Side-chain replacements in a minibinder modeled against a DUF4158 domain-containing protein

The starting design was a helical minibinder of 90 residues, modeled with its first helix lying against a DUF4158 domain-containing protein from Actinomycetes. The target sequence may represent a single domain of that protein. Every structure and binding outcome described here was predicted by computation, and none was measured.

Target sequence: MARLRSFPEIGRVELIRHFTLTDADEAFLRKFRTGRNLFGAAVQLCALPWLGYVPDDVSSAPAAAVGRLSQCLGVPMGELRDYGARSQTRTDHLREIAAYAGWRCAAGTMSSSPSRCGA

Starting design: SEEATLEFRYNVSIIARRLERRGKSAKKLLRALYRFGRKFLKENPDVSEKEIKKIIKSRVKFIMKHRGEYPNDYEGEEDEFEEYLEDDDQ

A model of the two together, with the target as the first chain:
């Protein structure tokens, strides 16, 4: 479906709620060594709890979301352009990200502290 | 609100990274900002996330003025924070 390939528009509330990385999120993301992979993984990590899935064309992420993550991570916005267009790498990254996101939510539930998936 | 809290954390994290890139420590400034933020947001639940950047900028100026009399307590300058925070506005 075309909807699953590209990102929808984002409102300001969703932008702030889902595209604000925690310290733990950033620590996890640093395993991705290149700026391109770090940035693409960050977009996927934030998109998953927002949409319940990650669109195939990660580089189609809304400009506001890309800019917000670029500032937070210190990575130029242009690095996302070539992320994962045909790469098995994108799929492998998503598997790791989904496992992390599930663990983050489960750990928060068990500690009785609320967890913010994707935040 | 939750959005204002998240926007506050986001802006403070940008300040922290900018100082780290310049080789500066601002642990006292960041701690003061987080303490202020918790109290301010609790006391002002209706504040919009759009005003958070201005509130942080104003608080940074206040902290620097009152603790800048002891220069070894802070290594960042308010102009550096202001310029960095405005890059997102285009």
């Amino acid at each position: 479906m075309a909807r699953l390939r590209s990102f929808p528009e984002i409102g300001r509330v969703e932008l702030i709620r889902h595209f604000t990385l925690t310290d733990a999120d950033e620590a996890f993301l640093r395993k991705f060594r290149t700026g391109r992979n770090l940035f693409g993984a960050a977009v996927q990590l934030c998109a998953l709890p927002w949409l319940g899935y990650v669109p195939d064309d990660v580089s189609s992420a809304p400009a506001a979301a890309v800019g917000r993550l670029s500032q937070c991570l210190g990575v130029p916005m242009g690095e996302l352009r070539d992320y994962g267009a045909r790469s098995q790498t994108r799929t492998d990254h998503l598997r790791e990200i989904a496992a992390y996101a599930g663990w983050r939510c489960a750990a928060g539930t068990m500690s009785s502290s609320p967890s913010r998936c994707g935040a | 609100s939750e959005e204002a809290t998240l926007e506050f954390r986001y802006n403070v994290s940008i300040i922290a990274r900018r100082l780290e890139r310049r080789g500066k420590s601002a642990k006292k400034l960041l701690r003061a900002l987080y303490r202020f933020g918790r109290k301010f947001l609790k006391e002002n639940p209706d504040v919009s996330e759009k005003e958070i950047k201005k509130i942080i900028k104003s608080r940074v100026k206040f902290i620097m003025k009152h603790r800048g009399e002891y220069p070894n307590d802070y290594e960042g300058e308010e102009d550096e924070f202001e310029e960095y925070l405005e890059d997102d506005d285009q």

At the beginning of binder helix 1, Glu2 and Glu3 formed salt bridges with target Arg17. Glu3 also rested against target Val13 and Ile16, and Leu6 against target Ile16 and Thr20. Further along, Glu7 paired with target Arg68, while Tyr10 lay against target Arg68 and Cys72 and hydrogen bonded to the backbone of the former. Ile14 touched target Gln71. The binder's own Arg17 formed a salt bridge with target Glu26 and a hydrogen bond to the backbone of target Cys72, but sat close to the like charge of target Arg30.

From binder helix 3, Glu49 paired with target Arg12 and touched target Ile16, and Lys50 lay alongside target Arg12. Asp88, in a loop, hydrogen bonded to target Gln71. Each trial was built on, and compared with, the best design up to that point, called the reference. Residues belong to the binder unless identified as the target's.

In trial 1, the combination of Glu3 to Asp, Lys50 to Arg and Tyr84 to Met was computed to be unfavorable. Glu3 had contacted target Val13, Ile16 and Arg17, and Lys50 had touched target Arg12, whereas Tyr84 in helix 4 had no persistent partner on the target. The variant could not be placed reliably. Aspartate keeps the charge of glutamate but is one methylene shorter, which may have reduced packing, although the three effects could not be separated.

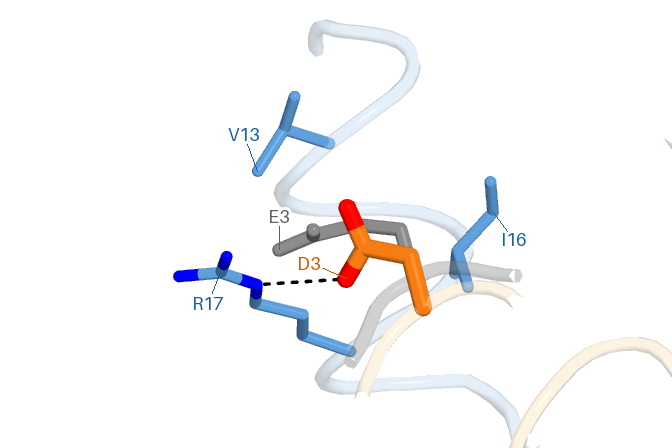
Glu3 to Asp beside target Val13, Ile16 and Arg17, with the old side chain in gray, the new one in orange and target residues in blue. In every panel, a dashed line is a polar contact in that particular model; only those that persist from model to model count as bonds in the text.

Trial 2 changed Arg18 to Lys, which was computed to be unfavorable. Arg18, in helix 1, had made no lasting contact with the target, yet this charge-preserving replacement left the binding arrangement uncertain. The contacts did not explain the result.

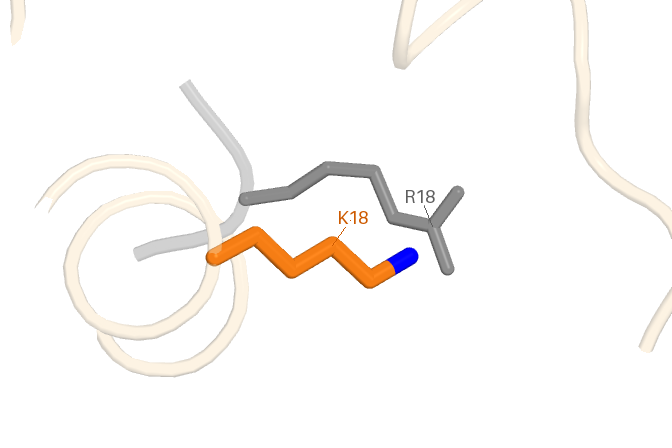
Arg18 to Lys, with no target residue near enough to be drawn.

Trial 3 combined Leu6 to Val, Tyr10 to Phe and Lys50 to Arg, and was computed to be strongly unfavorable. No dependable model of the complex emerged. Valine is shorter than leucine and less suited to a helix, so it may have covered target Ile16 and Thr20 less well. Phenylalanine lacks the hydroxyl with which tyrosine could bond to the backbone of target Arg68. Either loss was plausible, but the replacement beside target Arg12 may also have contributed.

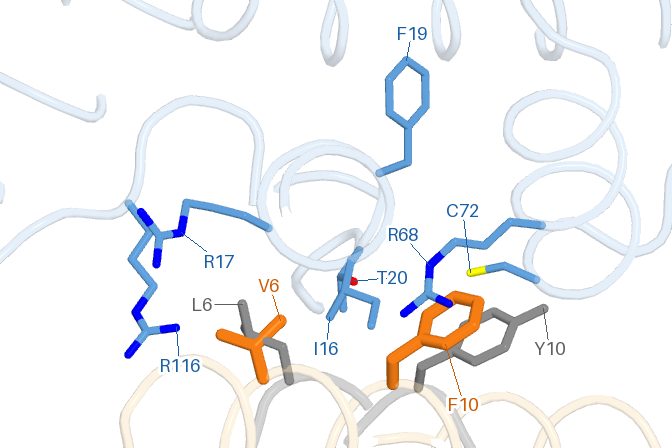
Tyr10 to Phe and Leu6 to Val, overlaid on the reference pose, with target Ile16, Arg17, Phe19, Thr20, Arg68, Cys72 and Arg116.

Glu3 to Asp and Tyr84 to Ile, paired in trial 4, were computed to be strongly unfavorable. The variant had no well-defined position on the target. Of the two original residues, only Glu3 had been in steady contact, with target Val13, Ile16 and Arg17. Both trials containing Asp3 also removed Tyr84, however, so shorter reach at the interface could not be distinguished from a disturbance of helix 4.

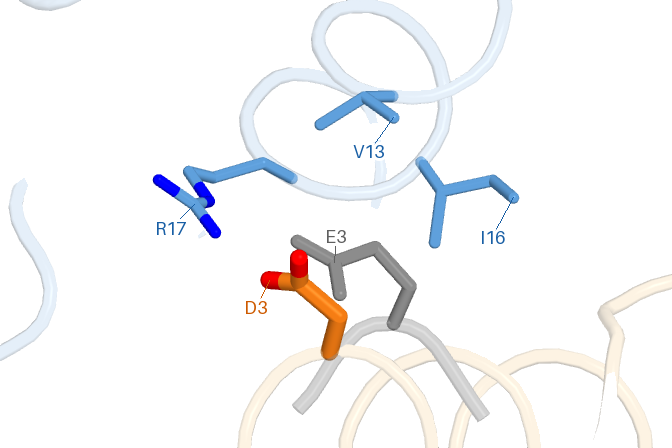
Glu3 to Asp, overlaid on the reference pose, with target Val13, Ile16 and Arg17.

In trial 5, Arg9 to Leu alone was computed to be strongly unfavorable. Arg9 in helix 1 had only grazed target Thr22 and Asp23, and the leucine variant could not be positioned with confidence. A long, positively charged side chain may suit the neighborhood of an aspartate better than a hydrophobic one, although such faint contacts hardly accounted for the size of the effect.

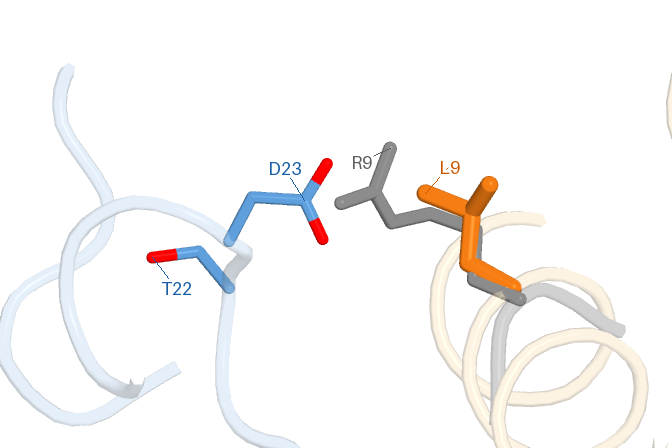
Arg9 to Leu, overlaid on the reference pose, with target Thr22 and Asp23.

Trial 6 introduced Ile52 to Val and Ser58 to Gly, a pair that was computed to be favorable and became part of the reference. Neither helix 3 position had a steady target contact before or after. Elsewhere, binder Arg17 gained packing against target Leu73. The smaller residues may have let the helices settle differently, an indirect effect that could not be assigned to either one.

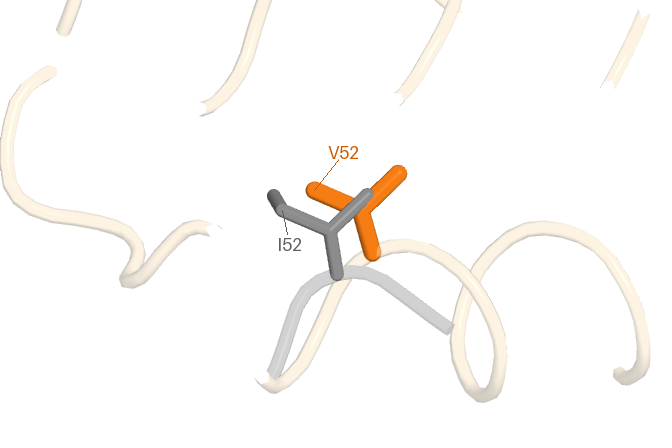
Ile52 to Val, with no target residue within drawing distance.

Glu2 to Thr, Glu3 to Gln and Glu7 to Asp were made together in trial 7 and were computed to be strongly unfavorable. In the reference, Glu2 and Glu3 had paired with target Arg17, and Glu7 with target Arg68. The variant yielded no trustworthy complex. Removing two negative charges and shortening the side chain that carried a third probably weakened the match to these arginines, though this did not show that each glutamate was needed.

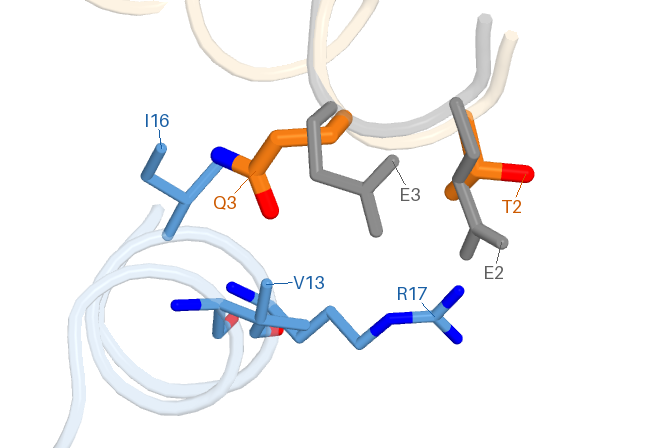
Glu3 to Gln and Glu2 to Thr, overlaid on the reference pose, with target Val13, Ile16 and Arg17.

In trial 8, Ile14 to Val was computed to be favorable and was carried forward. Isoleucine had rested against target Gln71, whereas valine touched both target Gln71 and Cys72. Valine retains the branched, nonpolar character with one carbon fewer, which presumably allowed a closer fit between helix 1 and this target helix.

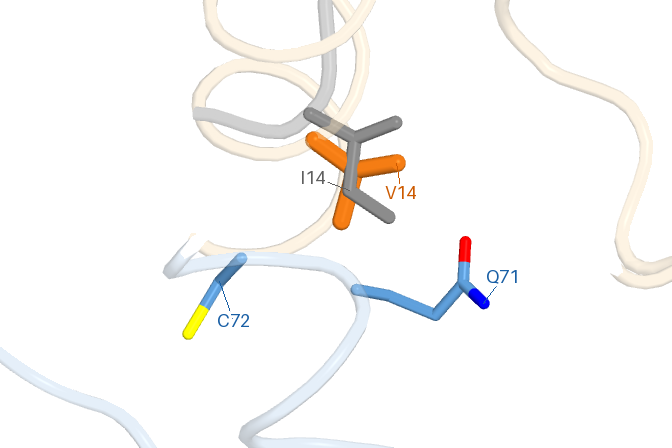
Ile14 to Val beside target Gln71 and Cys72.

Trial 9 comprised Glu3 to Ile, Glu51 to Thr and Tyr70 to Asn, and was computed to be favorable, so all three entered the reference. Ile3 kept the contact with target Ile16 and gave up the salt bridge to target Arg17. Position 51 in helix 3 and position 70 in a loop had no steady target contacts in either form. Elsewhere, Glu2 re-formed its salt bridge with target Arg17, Glu7 gained contact with target Ile16, and binder Arg17 added a hydrogen bond to the backbone of target Leu73. Arg18 lost a hydrogen bond that it had by then acquired to target Gln71, and Glu49 lost its contacts with target Arg12 and Ile16. A nonpolar residue facing target Ile16 made chemical sense, but the benefit belonged to the three replacements as a group.

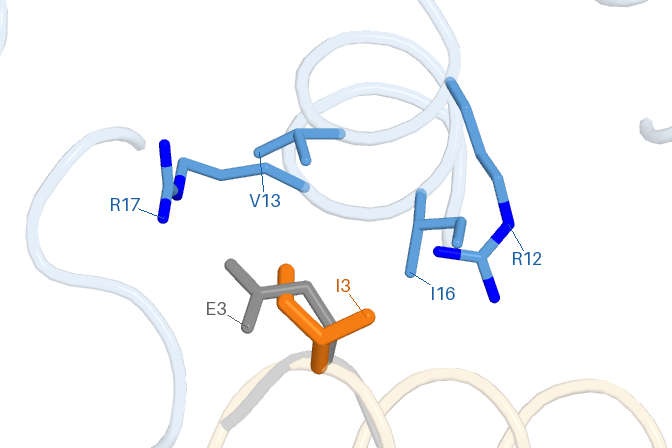
Glu3 to Ile beside target Arg12, Val13, Ile16 and Arg17.

Trial 10 applied Arg18 to Lys to this reference, where it was computed to be neutral and was not retained. Arginine had only brushed target Gln71, and lysine made no persistent contact. The contrast with trial 2 suggested that the cost of a replacement can depend on the surrounding design.

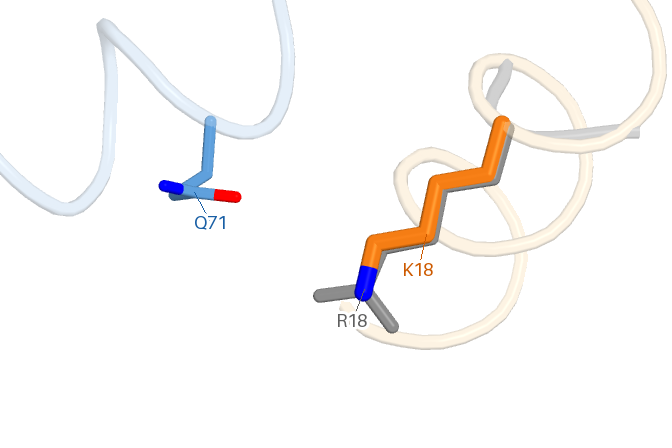
Arg18 to Lys near target Gln71.

In trial 11, Glu7 to Pro, Arg17 to Glu and Arg59 to Glu were jointly computed to be strongly unfavorable. Binder Arg17 had paired with target Glu26, bonded to the backbone of target Cys72 and Leu73, and lain along those two residues and target Gly74. Arg59 in helix 3 had bridged target Asp23 and Glu26, while Glu7 had engaged target Ile16 and Arg68. No reliable placement was found for the variant. Both charge reversals would set acid against acid, and proline would remove a salt bridge and could distort helix 1, so any of the three might have been responsible.

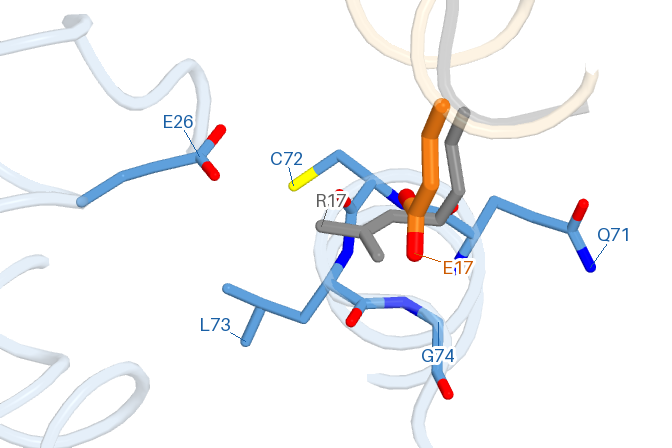
Binder Arg17 to Glu, overlaid on the reference pose, with target Glu26, Gln71, Cys72, Leu73 and Gly74.

His66 to Asn, in trial 12, was computed to make little difference, and the reference stood. The histidine in helix 3 had leaned against target Arg30, and asparagine did not maintain the contact. That packing therefore appeared to contribute little.

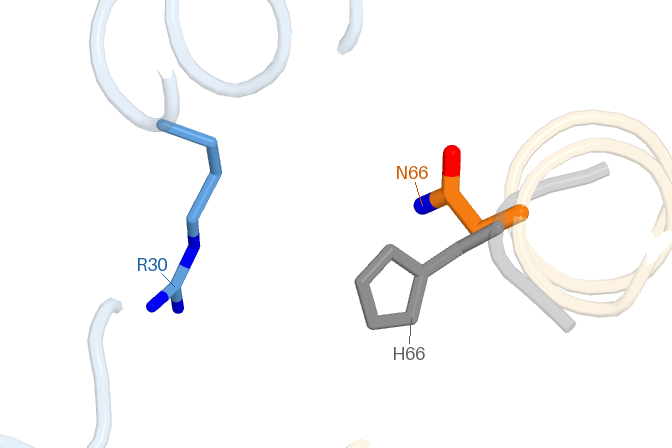
His66 to Asn near target Arg30.

Trial 13 paired Lys42 to Glu with Leu85 to Phe and was computed to be strongly unfavorable. Neither position, in helices 2 and 4 respectively, had a steady target contact before or after, yet the interface shifted. Ile3 gained contacts with target Val13 and Arg17, and Glu49 with target Arg12. Meanwhile, Arg9 left target Thr20, binder Arg17 lost its bond to the backbone of target Leu73, and Arg59 lost its salt bridge with target Asp23. The reversed charge or the bulkier ring may have altered the binder's fold, trading useful arginine contacts for less valuable packing.

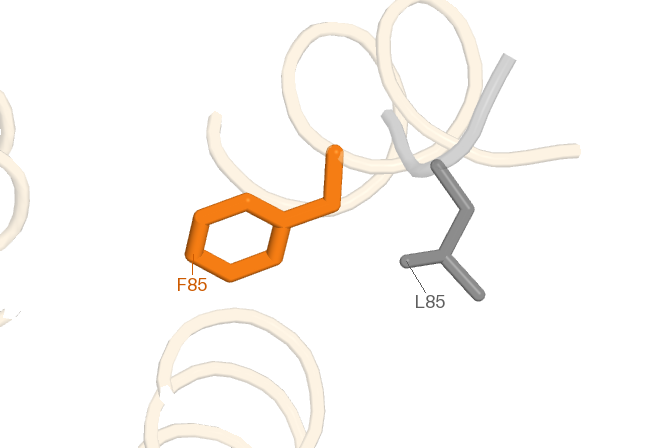
Leu85 to Phe, with the reference binder overlaid on the variant's pose and no target residue near enough to be drawn.

In trial 14, Tyr34 to Lys was computed to be neutral and was not adopted. Neither side chain at this helix 2 position engaged the target consistently, in keeping with its tolerance of very different chemistry.

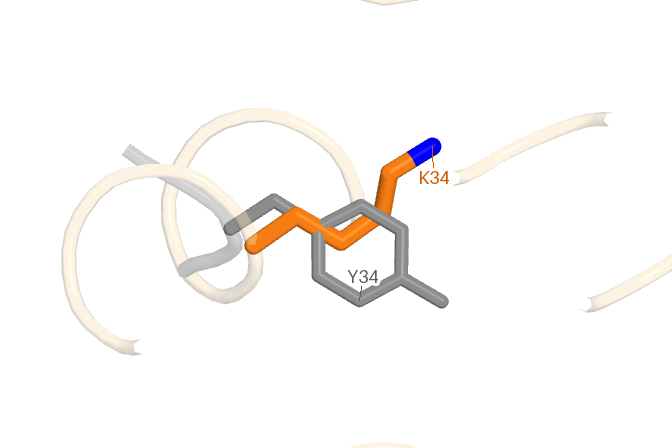
Tyr34 to Lys, with no target residue close enough to appear.

Ser48 to Pro, the sole replacement in trial 15, was computed to be neither favorable nor unfavorable, and serine was kept. This loop position had no regular partner on the target in either design, and the loop apparently accommodated the restricted backbone of proline.

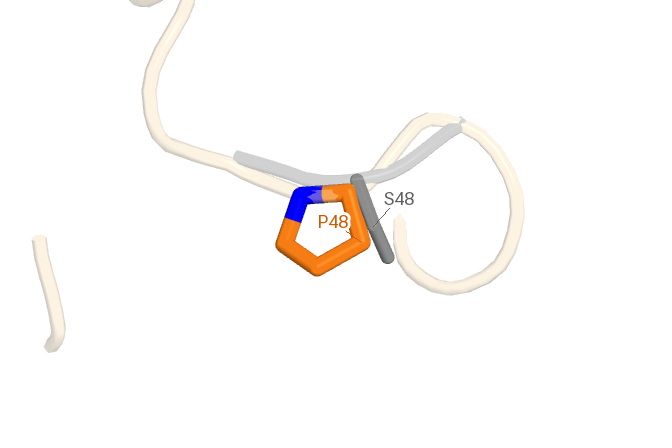
Ser48 to Pro, with no target residue within drawing distance.

Trial 16 joined Tyr34 to Lys with His66 to Gln and was computed to be neutral, leaving the reference unchanged. Lys34 again made no steady contact, Gln66 preserved the packing against target Arg30, and binder Arg17 lost its contact with target Gly74. Taken with trial 12, this suggested that it mattered little whether position 66 reached the target.

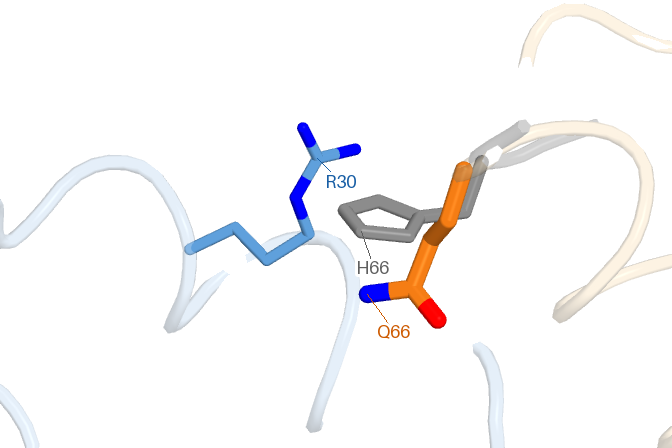
His66 to Gln beside target Arg30.

In trial 17, Glu7 to Phe together with Phe62 to Leu was computed to be strongly unfavorable. Glu7 had contacted target Ile16 and Arg68, and Phe62 in helix 3 had covered target Asp23, Glu26 and Ala27. The variant adopted a different pose, in which Phe7 lay among target Arg3, Leu48, Tyr53, Val54 and Leu94, and Leu62 had no lasting contact. Loss of the salt bridge or of the broad ring at position 62 may have undermined the original arrangement, and the new phenylalanine may have drawn the binder toward another, largely hydrophobic patch.

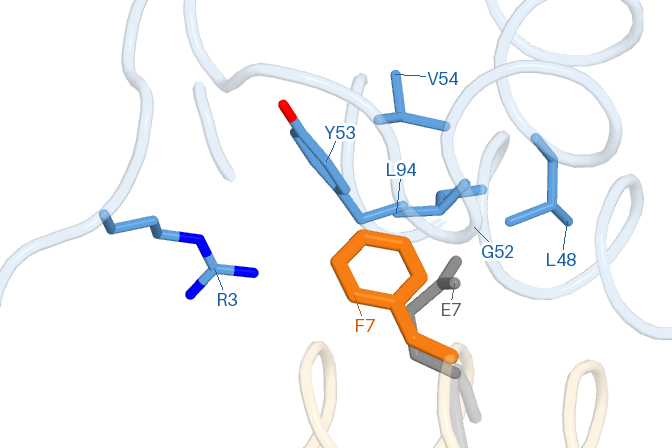
Glu7 to Phe, with the reference binder overlaid on the variant's pose, among target Arg3, Leu48, Gly52, Tyr53, Val54 and Leu94.

Trial 18 combined Ile63 to Val, Glu77 to Leu and Asp79 to Glu, which were computed to be neutral overall and were not retained. None of these positions, in helices 3 and 4, held a steady target contact before or after. Binder Arg17 lost its packing against target Cys72 without evident cost.

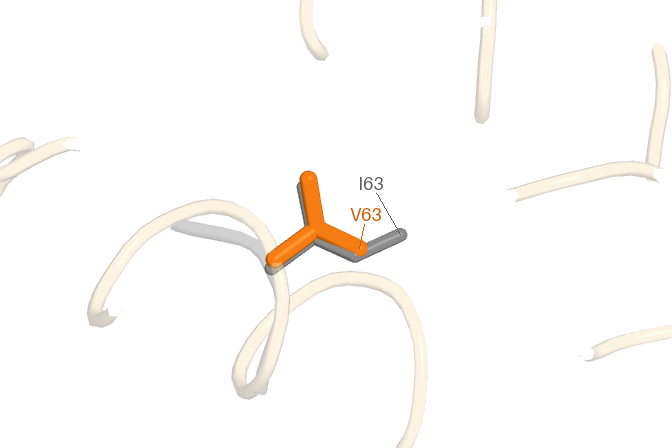
Ile63 to Val, with no target residue near enough to be drawn.

The best design overall was the reference established in trial 9, which was computed to be far more favorable than the starting design. It carried Ile52 to Val and Ser58 to Gly from trial 6, Ile14 to Val from trial 8, and Glu3 to Ile, Glu51 to Thr and Tyr70 to Asn from trial 9. Its interface, formed by helices 1 and 3, was predicted with confidence.

Final design: SEIATLEFRYNVSVIARRLERRGKSAKKLLRALYRFGRKFLKENPDVSEKTVKKIIKGRVKFIMKHRGENPNDYEGEEDEFEEYLEDDDQ

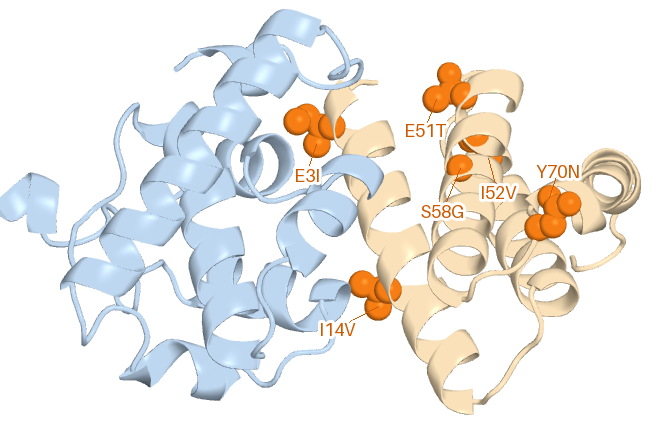
The whole final complex, with the target in pale blue, the binder in pale orange and the side chains that differ from the starting design as orange spheres.

Taken together, the predictions favored a binder whose helix 1 combined nonpolar packing with matched charges. Ile3 and Leu6 covered target Ile16, Leu6 and Arg9 met target Thr20, and Tyr10 and Val14 covered target Arg68, Gln71 and Cys72. Glutamates at positions 2 and 7 paired with target Arg17 and Arg68, respectively. Binder Arg17 and Arg59 supplied positive charge to the acidic patch of target Asp23 and Glu26, with the ring of Phe62 alongside, while binder Arg17 and Arg21 hydrogen bonded to the target backbone from Cys72 to Gly74. Single replacements supported valine over isoleucine at position 14 and arginine over leucine at position 9, whereas the other preferences were inferred from grouped replacements or modeled contacts alone.

Position 3 did not need a charge, and positions 34, 48 and 66 tolerated the replacements tried. The predictions disfavored combinations that put acids opposite the target's acidic patch, replaced Glu7, shortened position 3 to aspartate, or trimmed Leu6 and Tyr10. They also argued against treating positions outside the interface as free to vary, since replacements there moved predicted binding in both directions.